Interviewer: The target is a DUF3299 domain-containing protein from Burkholderiales; DUF marks a domain of unknown function. The sequence used here may be only one domain of it.
Target: MSHTSISLARPTRRTWLAMGAALALPLPALAAPFNEIAWTDLVPQGWDPAKSMRDQPGLAGLSDTDPRAQEMLDELRKIWDNAPTVPTMAGRSVKLPGYLVPLEEGKDGIREFLLVPYFGACIHTPPPPSNQIVLGRAAKPFKGLRTMDAVWASGTLQIERAASSMGVASYVMQVERVVKYQGS
The binder is a 65-residue minibinder.
Starting binder: MKEEAKKVIKELFKEFKGIVKNENFILPFLELVNYILHMKGLPIFTSEESIKELKKEVLKEMKKQ

A model of the two together, with the target as the first chain:
């Protein structure tokens, strides 16, 4: 009963706030909460792919037949597929809304997928920049969801370049939960 | 939101100063327009039909150069 003589007015209140905050947290492991992030949180401040394209030497005034045009196109694609990441996002427990692009589906359901920021990405249009694609690896395969369903994907985010047949991701999520996005 | 896309196209052409005269660069330019719209939370062009319309707008701006 080390606190039976608690007549301390102000430090006791701060102690209670700290204990209250601790009691407000789930007692068994703090693994459940996933903080919502946006696709814009995955882009470093100041990254501007327009500037990178504009700054390519000799881009201005290229003729339709200039043999350097293909080399320039290849360099611009490299910029897109090697988009920079936000280092402080690594290891965070997050949830991110996006559209589902299944990559691997077995009898038990989807195990691996891309999460993309807009409808049709990687399917009907070229992929977004690699920092706007997340490769999801599901700890438990899931069913009942289809290509381009809007979903919340929740898990631990990692910085890892992952190439796939559908696009290049600069982020991987170790996914604990995928649920259909209901718009509310 | 065609008007927002036209505004983005015009702003990019000012920034590139007509650098997109080679038609081989239309696709990277369209991808950049969609990226900008996406980052602004605006509707983007993802269907073949809408991309064709966006391409028309880019070619129209190229002719002004």
């Amino acid at each position: 009963m080390s606190h039976t003589s608690i007549s301390l007015a102000r430090p006791t209140r701060r102690t209670w706030l700290a204990m209250g905050a601790a009691l407000a947290l789930p007692l068994p492991a703090l693994a459940a909460p996933f903080n919502e992030i946006a696709w814009t949180d995955l882009v470093p401040q100041g990254w501007d792919p327009a500037k990178s394209m504009r700054d390519q030497p000799g881009l201005a005034g290229l003729s339709d037949t200039d043999p350097r045009a293909q080399e320039m196109l290849d360099e611009l694609r490299k910029i897109w597929d090697n988009a920079p990441t936000v280092p402080t996002m690594a290891g965070r427990s997050v949830k991110l809304p996006g559209y589902l692009v299944p990559l691997e589906e077995g009898k038990d359901g989807i195990r691996e997928f891309l999460l993309v920021p807009y409808f049709g990405a990687c399917i009907h249009t070229p992929p977004p920049p690699s920092n706007q694609i997340v490769l999801g690896r599901a700890a438990k395969p899931f069913k009942g969801l289809r290509t381009m369903d809007a979903v919340w994907a929740s898990g631990t985010l990692q910085i890892e370049r992952a190439a796939s047949s559908m696009g290049v991701a600069s982020y991987v999520m170790q996914v604990e939960r995928v649920v259909k996005y209901q718009g509310s | 939101m065609k008007e927002e896309a036209k505004k983005v196209i015009k702003e990019l052409f000012k920034e590139f100063k007509g650098i997109v005269k080679n038609e081989n660069f239309i696709l990277p330019f369209l991808e950049l327009v969609n990226y900008i719209l996406h980052m602004k939370g605006l509707p983007i062009f993802t269907s073949e039909e809408s991309i064709k319309e966006l391409k028309k707008e880019v070619l129209k701006e190229m002719k002004k150069q």
What does the site look like?

Designer: It is mostly greasy. The target's Leu59, Leu62, Met72, Leu73 and Leu76 line one part, and its Trp47, Pro49, Trp80 and Pro129 form another. Polar spots include the target's Arg54 and the loop backbone around its Ser63 and Asp64. In the starting model, the binder's first two helices cover most of this, and a later loop reaches the target's Tyr118. The structures, and every gain, loss or neutral result described here, are computed estimates, not measurements.

Interviewer: Take the first helix of the binder. What about isoleucine 19 to tryptophan?

Designer: This edit is predicted to be tolerated, scoring level with the starting design, which stays the baseline. Ile19 sits against the target's Leu59 and Ala60. Trp19 keeps Leu59, gives up Ala60 and reaches Met53 and Leu76. The larger ring probably just trades one set of greasy contacts for another.

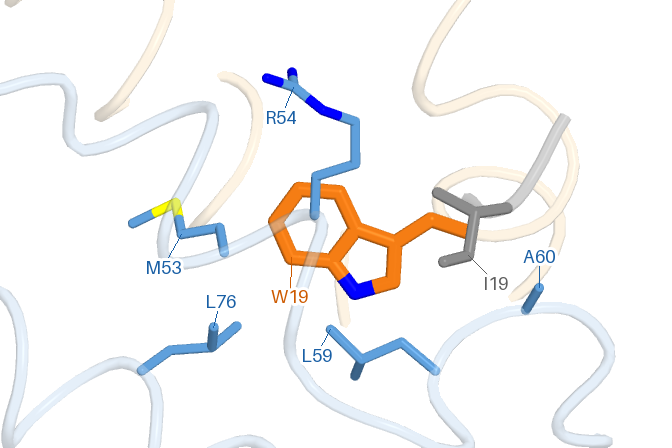
Isoleucine 19 to tryptophan, with the old side chain in gray, the new one in orange and the target's Met53, Arg54, Leu59, Ala60 and Leu76 in blue. These views use one predicted model apiece and draw its polar contacts as dashes; the discussion ignores those that don't recur across predictions.

Interviewer: And two edits on the second helix, phenylalanine 25 to isoleucine with methionine 39 to phenylalanine?

Designer: The pair is strongly disfavored by the calculation, so the baseline is unchanged. Phe25 fills the greasy pocket between the target's Leu59, Leu62, Ala69, Met72, Leu73 and Leu76, while Met39 lies on Thr40 and Val43. With both changed, the model no longer gives a trustworthy bound arrangement. Isoleucine may be too small for that pocket, but the two edits can't be separated.

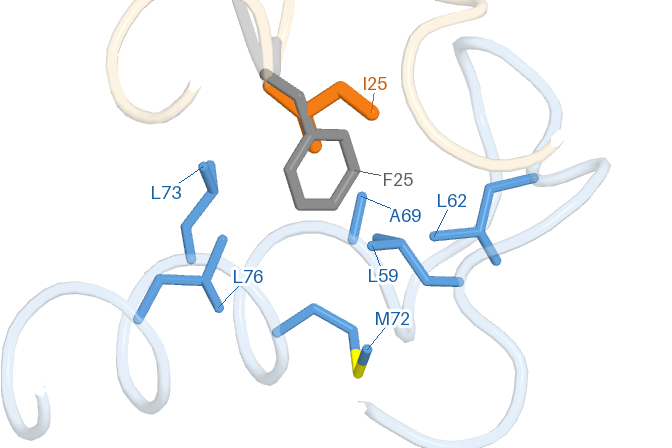
Phenylalanine 25 to isoleucine, laid onto the earlier design's pose, beside the target's Leu59, Leu62, Ala69, Met72, Leu73 and Leu76.

Interviewer: Further along that helix, tyrosine 35 to histidine?

Designer: That scores below the baseline, which is kept. Tyr35 rests among the target's Trp47, Pro49, Trp80 and Pro129. His35 holds on to the two prolines but loses both tryptophans. A likely reason is that histidine's ring is smaller and more polar, a poorer match for this aromatic surface.

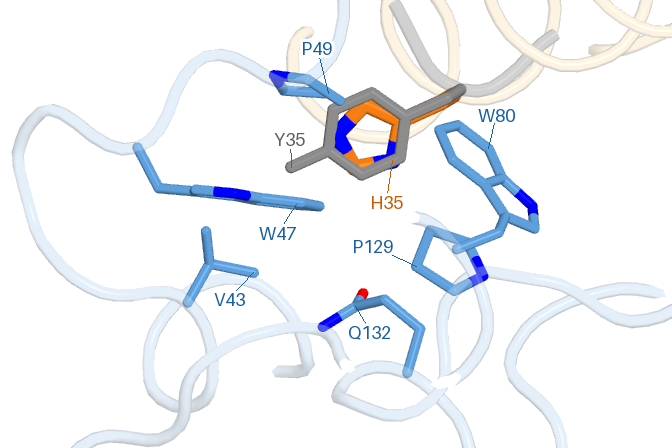
Tyrosine 35 to histidine, near the target's Val43, Trp47, Pro49, Trp80, Pro129 and Gln132.

Interviewer: Back on the first helix, glycine 18 to glutamate?

Designer: The calculation favors it, and this design becomes the baseline. Gly18 has no steady contact with the target, and Glu18 only grazes Ala60 and Gly61. Nearby, the binder's Ile19 gains Arg54 and the Asn22 side chain gains a hydrogen bond to the backbone of Leu62, but Phe25 loses Leu76 and Glu31 loses Trp80. Those mixed contacts don't settle the matter; glutamate may simply suit a helix better than flexible glycine.

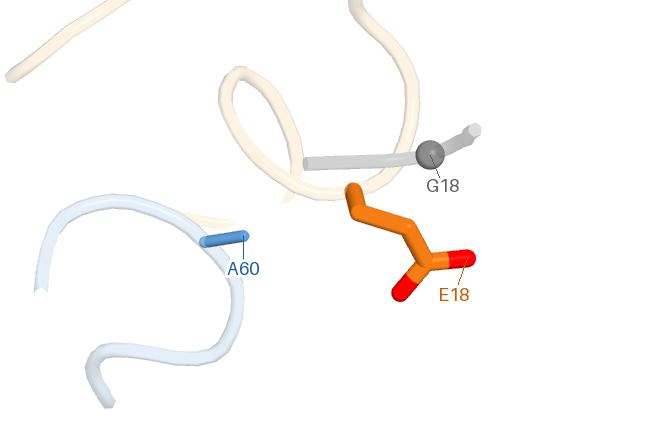
Glycine 18 to glutamate, close to the target's Ala60.

Interviewer: Next, leucine 32 to alanine together with glutamate 48 to methionine?

Designer: Together they are predicted to weaken binding severely, and the baseline stands. Leu32 is wedged against the target's Pro49, Ala50, Met53 and Trp80; Ala32 keeps only Ala50. Glu48, on the third helix, has just a light touch on His124, and Met48 loses it. The shortened side chain at 32 probably leaves a gap, though the design doesn't show how much each edit costs.

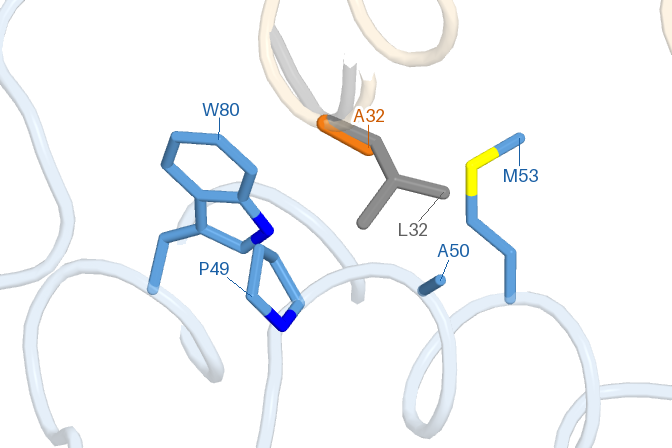
Leucine 32 to alanine, facing the target's Pro49, Ala50, Met53 and Trp80.

Interviewer: In the loop after the second helix, isoleucine 44 to proline?

Designer: It scores above the baseline and replaces it. Both Ile44 and Pro44 pack against the target's Tyr118, so the direct contact hardly changes. What is new is a hydrogen bond from the side chain of the binder's Thr46 to the backbone of Phe119. Proline is stiffer than isoleucine, which may help hold the loop in place.

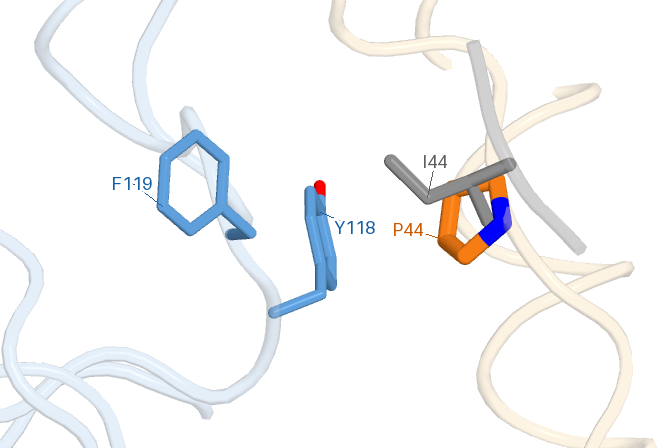
Isoleucine 44 to proline, beside the target's Tyr118 and Phe119.

Interviewer: Leucine 12 to glutamine, paired with tyrosine 35 to arginine?

Designer: This pair is predicted to be highly damaging and is dropped. Leu12 barely meets the target's Ala50, whereas Tyr35 is in full contact with Trp47, Pro49, Trp80 and Pro129. The edited design has no dependable modelled pose, so its new contacts can't be read. A charged arginine in greasy surroundings is a plausible problem, but this design alone can't assign the blame.

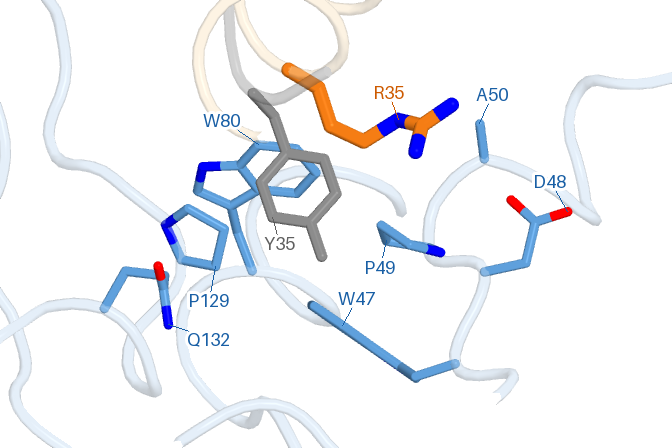
Tyrosine 35 to arginine, around the target's Trp47, Asp48, Pro49, Ala50, Trp80, Pro129 and Gln132.

Interviewer: Glutamate 18 to threonine with tyrosine 35 to phenylalanine?

Designer: Binding is predicted to weaken, and the baseline holds. Phe35 keeps all of Tyr35's partners and adds the target's Val43 and Gln132. Thr18 still only brushes Gly61, now with Leu62. Elsewhere Ile19 loses Arg54 and Ala60, while Glu15, Phe25 and Glu31 each gain a contact. The contacts don't explain the drop.

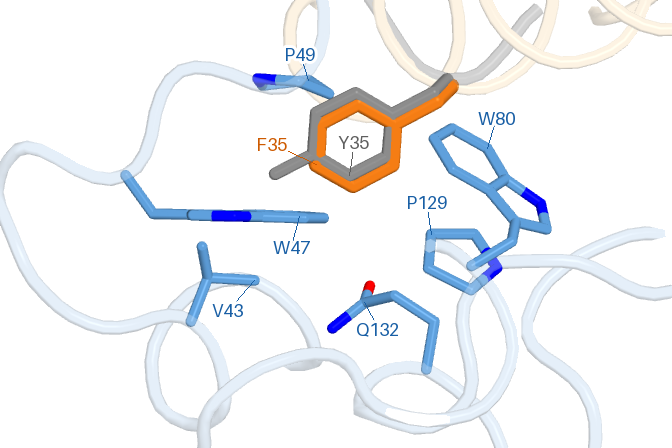
Tyrosine 35 to phenylalanine, near the target's Val43, Trp47, Pro49, Trp80, Pro129 and Gln132.

Interviewer: On the first helix again, phenylalanine 16 to tyrosine?

Designer: The calculation disfavors it, so phenylalanine stays. Tyr16 keeps the packing on the target's Ala50, Met53 and Arg54, and its side chain adds a hydrogen bond to the backbone of Ala50. Yet Ile19 loses Arg54 and Ala60, and the Asn24 side chain loses its hydrogen bond to the backbone of Asp64. The added polar group probably costs more here than its new bond returns.

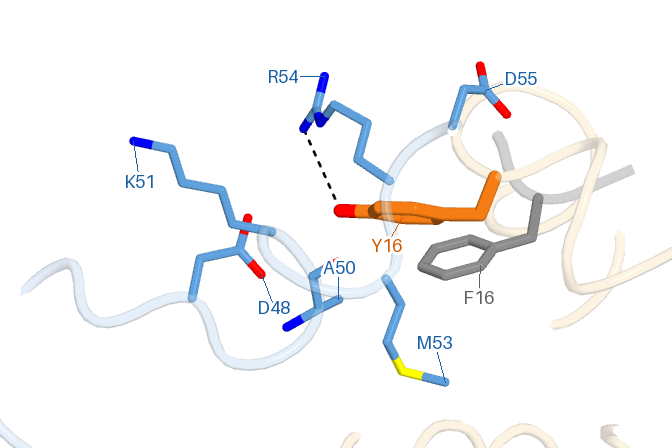
Phenylalanine 16 to tyrosine, with the target's Asp48, Ala50, Lys51, Met53, Arg54 and Asp55.

Interviewer: Leucine 32 to methionine alongside methionine 39 to tyrosine?

Designer: Far below the baseline, and not kept. Met32 stays on the target's Ala50 and Met53 but loses Pro49 and Trp80. Tyr39 still covers Thr40 and Val43, as Met39 does. In the loop, Thr46 loses its hydrogen bond to the backbone of Phe119 and its packing on Thr125. Methionine's more flexible chain may fill the space at 32 less well, but the edits are tested only as a pair.

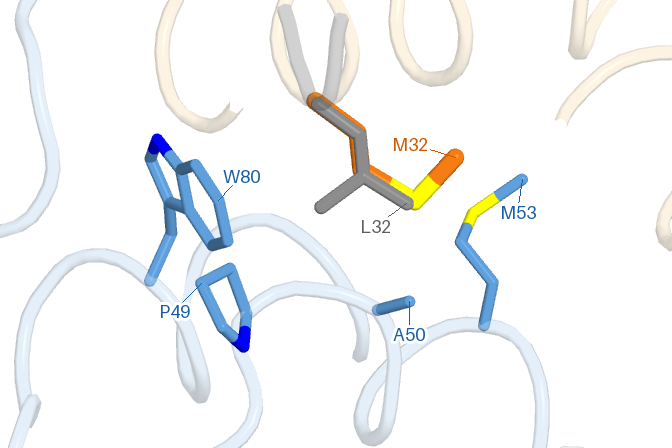
Leucine 32 to methionine, against the target's Pro49, Ala50, Met53 and Trp80.

Interviewer: What about tyrosine 35 to phenylalanine on its own?

Designer: It is predicted to be neutral, and the baseline keeps its tyrosine. Phe35 packs on the same target residues, Trp47, Pro49, Trp80 and Pro129, which suggests the ring matters more than the hydroxyl. Since this edit alone costs nothing, the loss seen when it was paired with threonine 18 points to the threonine.

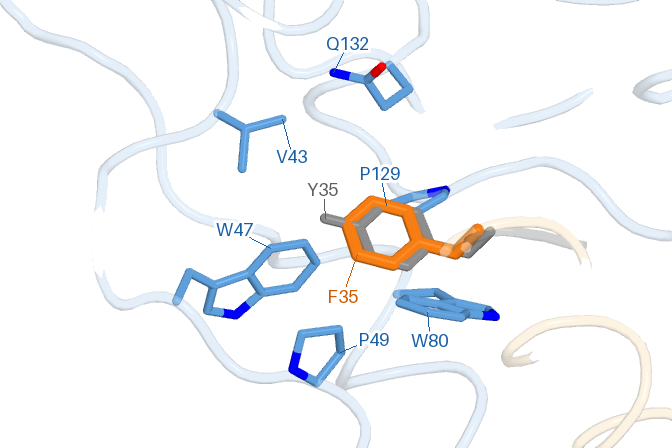
Tyrosine 35 to phenylalanine as a single edit, with the target's Val43, Trp47, Pro49, Trp80, Pro129 and Gln132.

Interviewer: One turn earlier on that helix, glutamate 31 to proline?

Designer: The prediction is a large loss, and glutamate remains. Glu31 forms a salt bridge with the target's Arg77 and packs on Pro126. Pro31 gives up the salt bridge, keeps Pro126 and gains Trp80. Proline fits poorly in the middle of a helix, so disturbed backbone is the likelier cause.

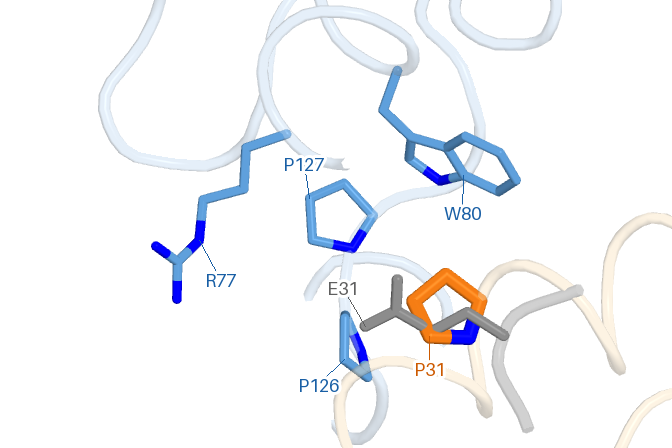
Glutamate 31 to proline, by the target's Arg77, Trp80, Pro126 and Pro127.

Interviewer: Isoleucine 19 to tyrosine?

Designer: No real change is predicted, and the baseline stays. Tyr19 leaves the target's Arg54, keeps Leu59 and Ala60, and adds Met53, Met72 and a side-chain hydrogen bond to the backbone of Gln56. In exchange, the binder's Asn22, Glu23 and Asn24 lose hydrogen bonds around Ser63 and Asp64. Those gains and losses plausibly cancel.

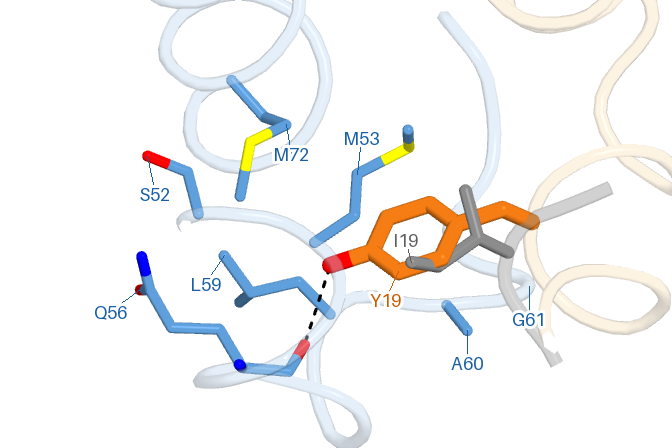
Isoleucine 19 to tyrosine, among the target's Ser52, Met53, Gln56, Leu59, Ala60, Gly61 and Met72.

Interviewer: And tyrosine 35 to arginine, tested alone?

Designer: It is predicted to be severely damaging, and it is not adopted. The contacts of Tyr35 with the target's Trp47, Pro49, Trp80 and Pro129 have no reliable replacement, because the model again lacks a credible pose. This edit is therefore enough by itself to bring a large loss, probably because it puts a charge where a greasy ring belongs.

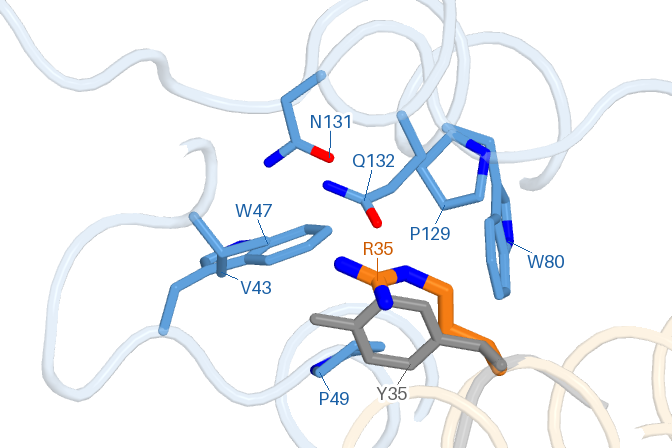
Tyrosine 35 to arginine as a single edit, with the target's Val43, Trp47, Pro49, Trp80, Pro129, Asn131 and Gln132.

Interviewer: Isoleucine 19 to leucine with histidine 38 to methionine?

Designer: The pair scores below the baseline, which is retained. Leu19 keeps the target's Leu59 but loses Arg54 and Ala60. Met38 still packs on Pro117 and Tyr118, but loses Trp39 and the hydrogen bond His38 makes to Gln132. Methionine can't readily replace that polar contact, a likely part of the loss, though the shares remain unknown.

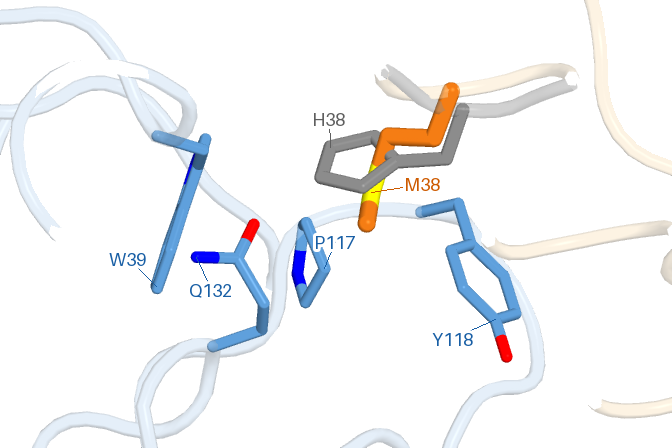
Histidine 38 to methionine, near the target's Trp39, Pro117, Tyr118 and Gln132.

Interviewer: Glutamate 31 to methionine with asparagine 34 to glutamine?

Designer: This pair is predicted to strengthen binding and becomes the baseline. Met31 gives up the salt bridge with the target's Arg77, keeps Pro126 and gains Trp80. Gln34 touches Tyr118 lightly, as Asn34 does, and now Thr125 too. Thr46 loses its contacts with Tyr118, Phe119 and Thr125. Greasy methionine probably suits Trp80 and Pro126, but credit belongs to the pair.

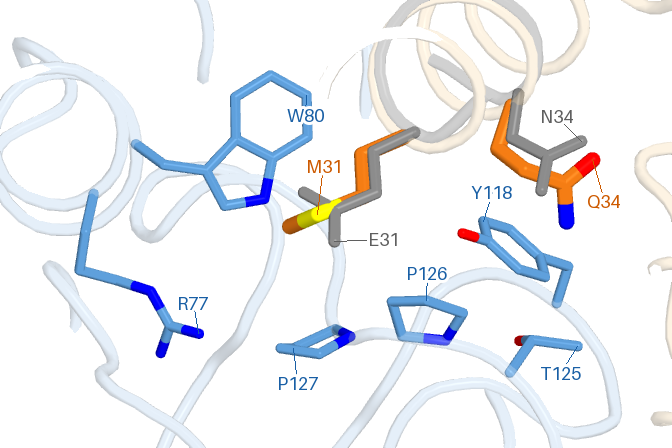
Glutamate 31 to methionine and asparagine 34 to glutamine, with the target's Arg77, Trp80, Tyr118, Thr125, Pro126 and Pro127.

Interviewer: Which design is the overall best?

Designer: That last one. It carries glutamate 18, methionine 31, glutamine 34 and proline 44, and is predicted to be far better than the start.
Final binder: MKEEAKKVIKELFKEFKEIVKNENFILPFLMLVQYILHMKGLPPFTSEESIKELKKEVLKEMKKQ

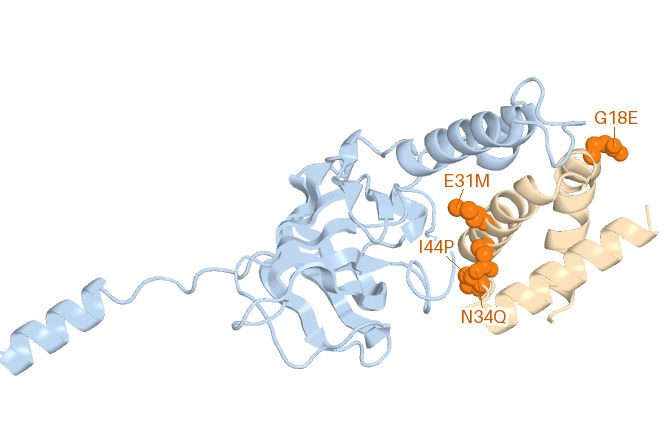
The whole final complex, target in pale blue and binder in pale orange, with the side chains that differ from the start shown as orange spheres.

Interviewer: So what does this target want from a binder?

Designer: The predictions favor greasy side chains at the center. Position 35 wants a flat, largely nonpolar ring: tyrosine and phenylalanine do equally well, histidine is worse and arginine far worse. Leucine at 32 and phenylalanine at 25 look important, though their replacements were tested only in pairs. Phenylalanine is preferred to tyrosine at 16. Position 19 accepts isoleucine, tryptophan or tyrosine; leucine there is unresolved.

Around that core, the modelled interface keeps a salt bridge from the binder's Glu15 to the target's Arg54, side-chain hydrogen bonds from Asn22 and Asn24 to the loop backbone at Leu62, Ser63 and Asp64, and one from His38 to Gln132. Glutamate is favored over glycine at 18, and proline over isoleucine in the loop at 44. At 31, methionine looks better than glutamate, with the doubt that glutamine 34 came with it.

Avoid a charge at 35, proline at 31, and trimming leucine 32. A new hydrogen bond is no guarantee either: tyrosine 16 gains one and still scores lower.